# Tuning an antibody interface against an archaeal DtxR repressor

The target, an archaeal DtxR family iron (metal) dependent repressor: MKTSEDREKYLESIDHFIREHGYARPLEIAEFLRVTPASVSQMLTKLSNDGLINYQKYRGMTISEKGMKVLENLNKKESSIYDLLKMVGCDEATAKEKACFFEHFIDDDLAEKFRNFTAKLKESKIDLPA

The starting antibody Fv: VH: EVQLVESGGGLIQPGGSLRLSCVVSGFTISDYWMSWIRQAPGKGLEWVSVIDLEGNTTYADSVKGRFTISRDSSQNTLYLQMNSLRAEDTAVYYCARLDPEESAWGQGTLVTVSS VL: DIQMTQSPSPLSASVGDRVTITCQASQDINIFLNWYQQKPGKAPKLLIHDASNLQAGVPSRFSGSGSGTDFTFTISSLQPEDIATYYCQQDLAFPFTFGGGTKVEIK

The site spanned helical target residues (L27, P37, A38, S41, Q42, T45), strand residues (Q56, R59) and loop residues (Y23, R25, K57, Y58). Initially, heavy W33, L98 and P100 and light D91 and F96 surrounded target Y58, while heavy D99 and E101 formed salt bridges with target R59.

All structures were models, and their scores supplied predictions of binding, not measurements. Each design was built from and compared with the incumbent, the best so far. Antibody numbering is sequential within each chain. Binder residues are labelled heavy or light; the rest are the target's.

## The K57–R59 segment and the helical face

The first design combined heavy L98→I with light D91→P, and the modelled interaction became far weaker. In CDR-H3, heavy L98 had rested against Y58. In CDR-L3, light D91 had hydrogen-bonded to Y58 and the K57 backbone. Proline lacks a carboxylate and constrains its loop, making it a plausible culprit, but no reliable pose emerged and the mutations were not separated.

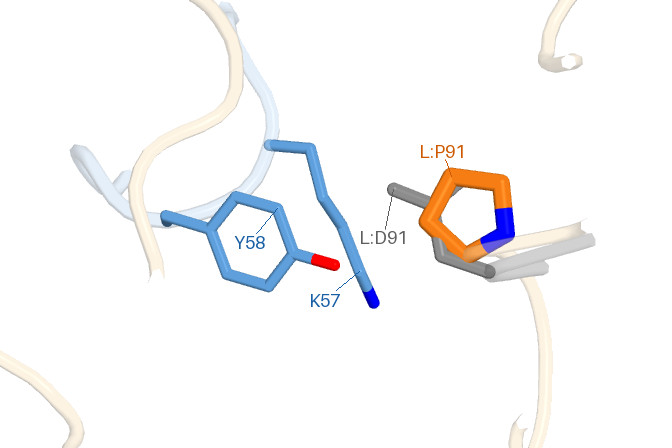
Light D91→P near K57 and Y58, overlaid on the earlier pose, with the old side chain gray, the new one orange and target residues blue. The close-ups each come from a single predicted structure, whose polar contacts are dashed; the description keeps to bonds found in a majority of the models.

Light N30→F and A93→T came next, with a positive predicted effect. In CDR-L1, light N30 had only grazed S41, Q42 and T45, whereas phenylalanine packed against Q42 and T45. Light T93 brushed L27 and P37, where alanine had made no steady contact, and light L92 settled against A38. Fuller coverage of the helical face probably helped, and the pair became the incumbent.

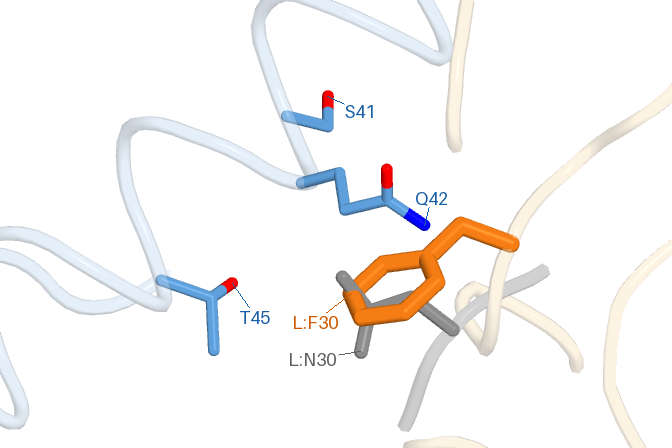
Light N30→F beside S41, Q42 and T45.

A design with heavy W33→F, L98→K and D99→R was far inferior by the score and could not be placed confidently. Heavy W33, in CDR-H1, had packed on Y58 and hydrogen-bonded to its backbone; phenylalanine has no side-chain donor. Lysine brought charge to a hydrophobic contact with Y58, and arginine replaced R59's acidic partner with a like charge. Any of these could have hurt.

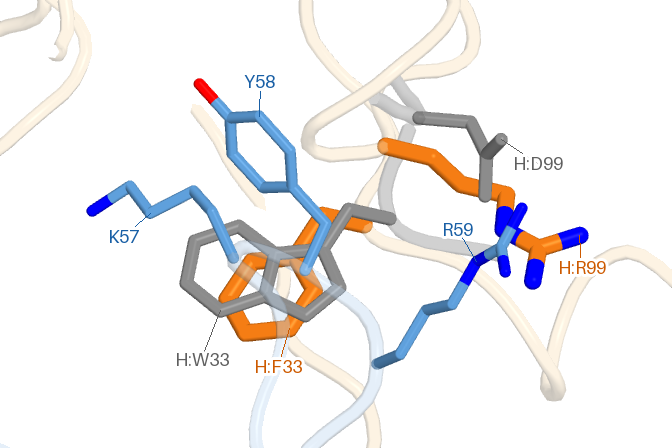
Heavy W33→F and D99→R near K57, Y58 and R59, overlaid on the earlier pose.

Light L92→V with F96→W left the modelled interaction about the same. Valine still met A38 and tryptophan still met Y58, suggesting that both CDR-L3 positions allowed some variation in hydrophobic size. The incumbent stayed.

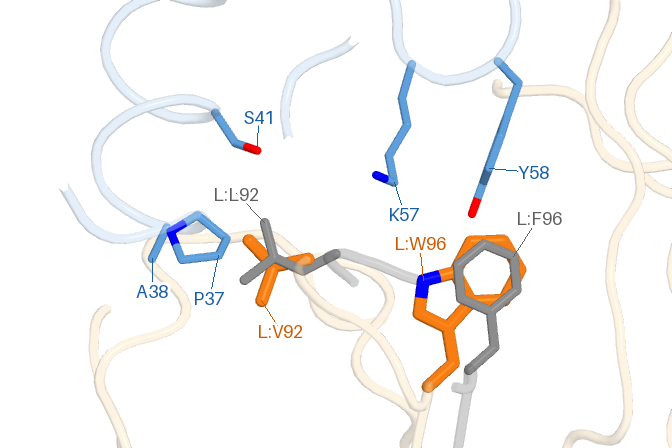
Light L92→V and F96→W with P37, A38, S41, K57 and Y58.

## CDR-H2 and the light-chain loops

For heavy E54→G and N56→S plus light F30→N, the predicted effect was negative. In CDR-H2, glycine gave up glutamate's packing on Y23, while serine, like asparagine before it, made only glancing contact with R25. Light N30 merely brushed Q42, losing the ring's packing there and on T45. A new salt bridge from heavy D52 to R25 apparently could not compensate.

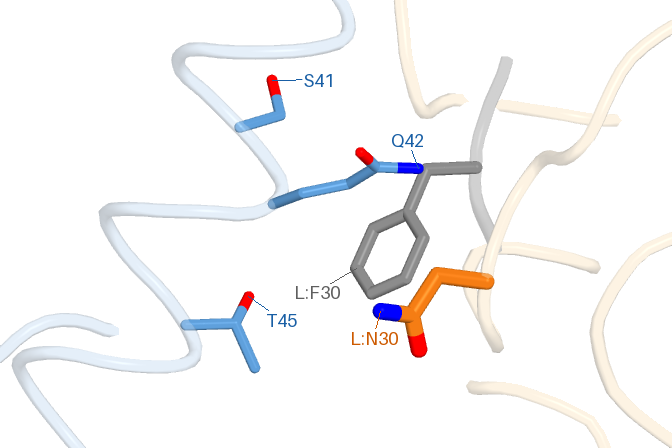
Light F30→N beside S41, Q42 and T45.

The modelled interaction grew stronger with heavy L98→V and light F32→Y and L92→V. Heavy V98 kept the Y58 contact, and light V92 covered P37 as well as A38. Light Y32, in CDR-L1, retained phenylalanine's packing on S41, reached K57 and hydrogen-bonded to T45, plausibly through its added hydroxyl. Light T93 closed on P37, light F30 traded T45 for S41, and heavy P100 left R59. No mutation's share was isolated, and all three were carried forward.

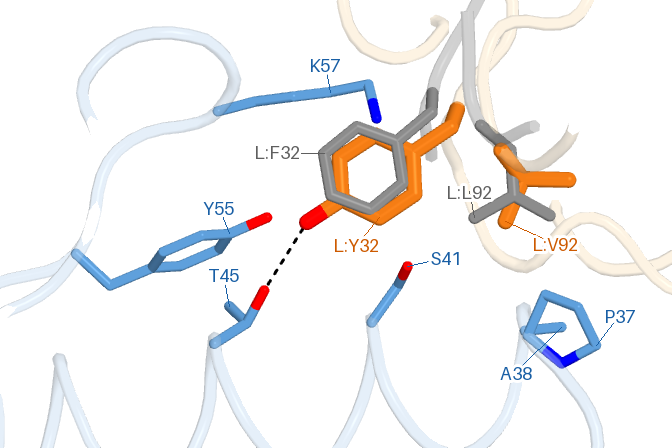
Light L92→V and F32→Y with P37, A38, S41, T45, Y55 and K57.

Heavy L53→G and E54→D together with light F96→P had a strongly negative predicted effect. The original side chains had packed on R59, Y23 and Y58, respectively. Each replacement was smaller, and glycine and proline also alter backbone flexibility. Lost packing was a likely cause, though the pose was too uncertain to tell.

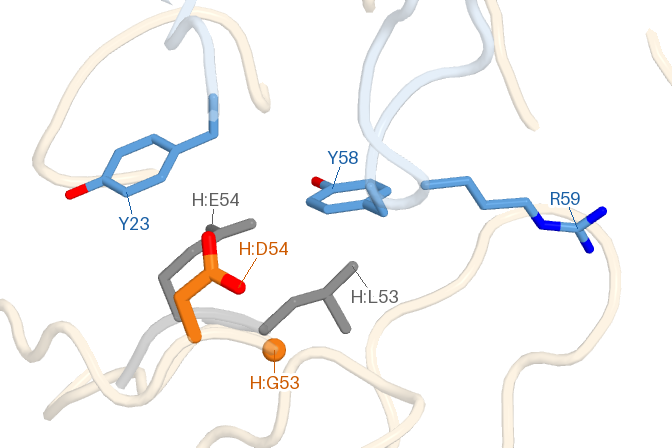
Heavy E54→D and L53→G near Y23, Y58 and R59, overlaid on the earlier pose.

Pairing heavy D52→E with light T93→Y made the modelled interaction much weaker. Heavy D52 had scarcely reached R25, and light T93 had sat against P37. Both replacements were larger, so crowding was conceivable, but with no dependable pose the contacts offered no explanation.

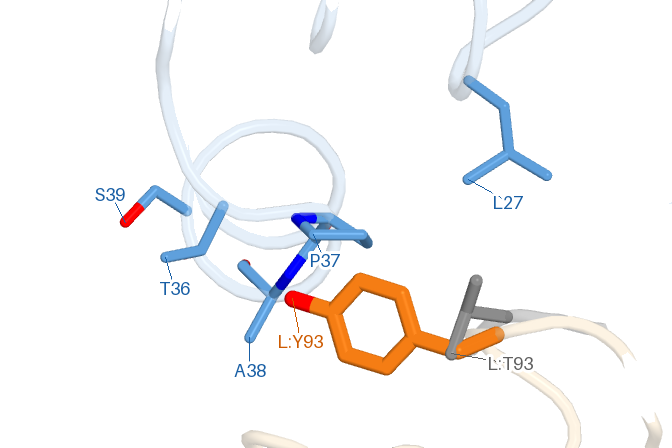
Light T93→Y near L27, P37 and A38, overlaid on the earlier pose.

Heavy D52→G with light D28→S and D91→G scored as far inferior. These mutations removed carboxylates near R25, A38 and the K57–Y58 pair, and the model found no convincing placement. Light D91 again fell under suspicion, since glycine, like proline, could not reproduce its side-chain hydrogen bonding, but again it had not changed alone.

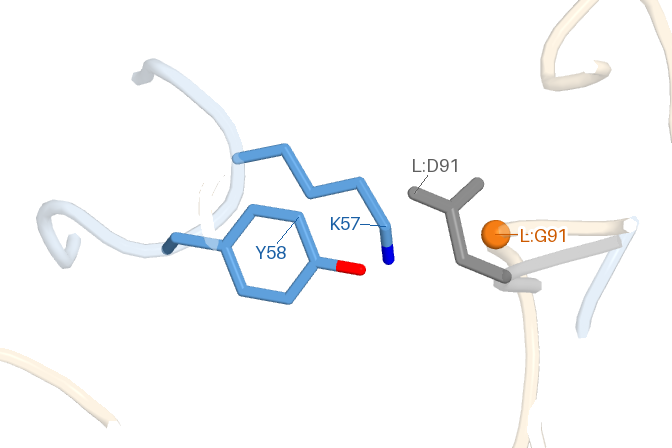
Light D91→G near K57 and Y58, overlaid on the earlier pose.

When heavy E54→Q accompanied light F30→N, the predicted effect was sharply negative and the pose uncertain. Glutamine preserved the size of the residue lying on Y23 but removed its charge, while asparagine removed the ring from S41 and Q42. The result echoed the earlier loss, in which these same positions had also changed together.

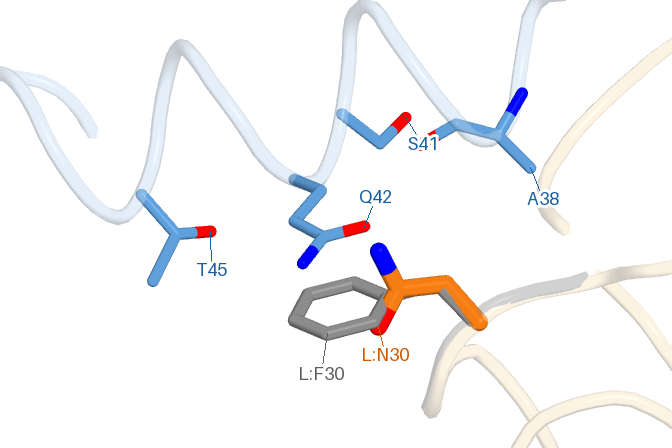
Light F30→N near A38, S41, Q42 and T45, overlaid on the earlier pose.

Heavy N56→S, light D28→N and light F30→Y together weakened the modelled interaction greatly. In the incumbent, these positions met R25, A38 and the S41–Q42 pair, respectively. The changes shortened one side chain, neutralized another and added a hydroxyl to the ring. Without a trustworthy pose, the cost of such modest chemistry went unexplained.

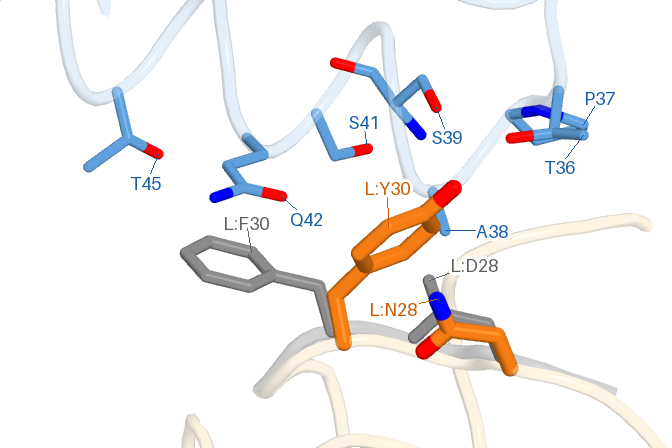
Light F30→Y and D28→N near A38, S41, Q42 and T45, overlaid on the earlier pose.

## Around S41, K57 and R59

Light Y32→D, alone, was superior by the score and became the incumbent. Aspartate exchanged tyrosine's packing and T45 hydrogen bond for a hydrogen bond to S41 and a salt bridge with K57. Light D50, in CDR-L2, and light D91 also formed salt bridges with K57, and light F30 reached A38. Surrounding the lysine with acids seemingly outweighed losing both the heavy E101–R59 salt bridge and light D91's hydrogen bond to the K57 backbone.

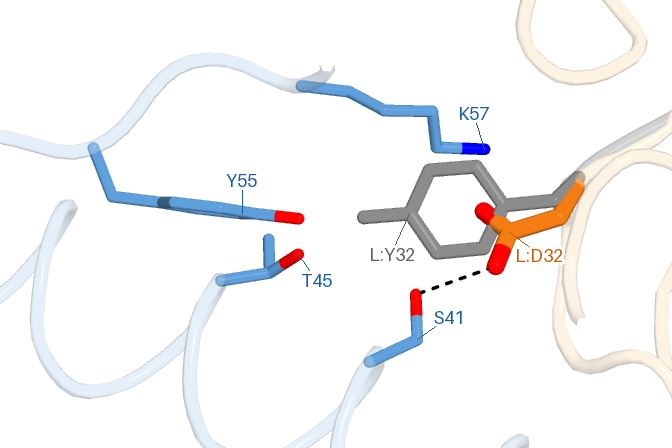
Light Y32→D with S41, T45, Y55 and K57.

Another single mutation, light F30→R, had a negative predicted effect. Phenylalanine had covered A38, S41, Q42 and T45. Arginine hydrogen-bonded to S41 and T45 and packed on S41 and Q42, but abandoned A38. Light D91 regained its hydrogen bond to the K57 backbone, while light D50 lost its salt bridge. The new hydrogen bonds apparently did not repay these losses, perhaps because polar groups must shed water to form them.

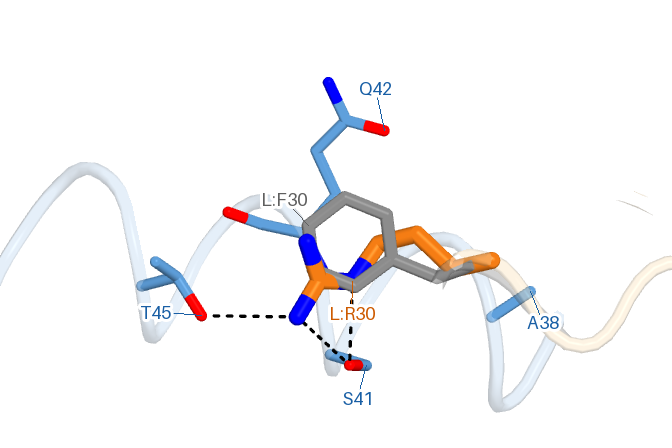
Light F30→R beside A38, S41, Q42 and T45.

With heavy N56→P and D99→N and light I29→V, the score was essentially unchanged, and the incumbent remained. Heavy position 56 and light position 29 stayed marginal, brushing Y23 and A38. Heavy N99 swapped the R59 salt bridge for a hydrogen bond to the Y58 backbone. Heavy W33 gained R25 and light D91 regained the K57 backbone, while heavy L53 left R59 and light D50 lost its salt bridge. Gains and losses may have cancelled.

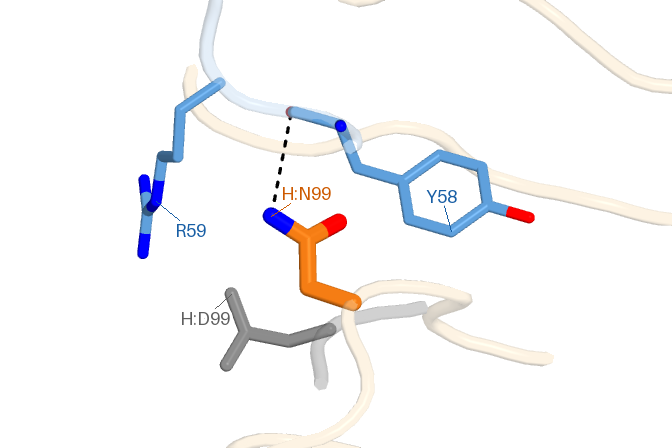
Heavy D99→N beside Y58 and R59.

## The whole interface

The best design carried heavy L98→V and light N30→F, F32→D, L92→V and A93→T. It was far superior to the start by the score, with a confidently predicted interface.

Its sequence: VH: EVQLVESGGGLIQPGGSLRLSCVVSGFTISDYWMSWIRQAPGKGLEWVSVIDLEGNTTYADSVKGRFTISRDSSQNTLYLQMNSLRAEDTAVYYCARVDPEESAWGQGTLVTVSS VL: DIQMTQSPSPLSASVGDRVTITCQASQDIFIDLNWYQQKPGKAPKLLIHDASNLQAGVPSRFSGSGSGTDFTFTISSLQPEDIATYYCQQDVTFPFTFGGGTKVEIK

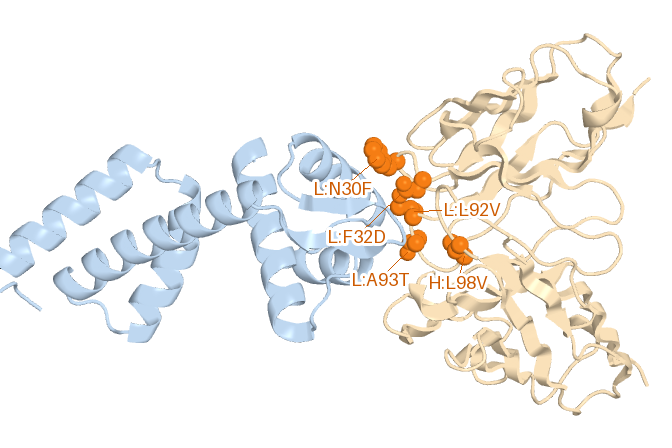
The final complex, with the target pale blue, the binder pale orange and side chains differing from the start as orange spheres.

The predictions favored hydrophobic enclosure of Y58 by heavy W33, V98 and P100 and light F96, with hydrogen bonds from heavy W33 and light D91. At K57 they favored acids: light D32, D50 and D91. Along the helical face they favored phenylalanine at light 30 and compact side chains at light 92 and 93. Heavy L53 and E54 covered R59 and Y23, and heavy D99 paired with R59, although asparagine was tolerated there in combination.

The clearest thing to avoid was arginine at light 30, the only predicted loss traced to a single mutation. More tentatively, the predictions argued against asparagine there, removing light D91, placing positive charges at heavy 98 and 99, enlarging light 93, or stripping the packing around Y23, Y58 and R59.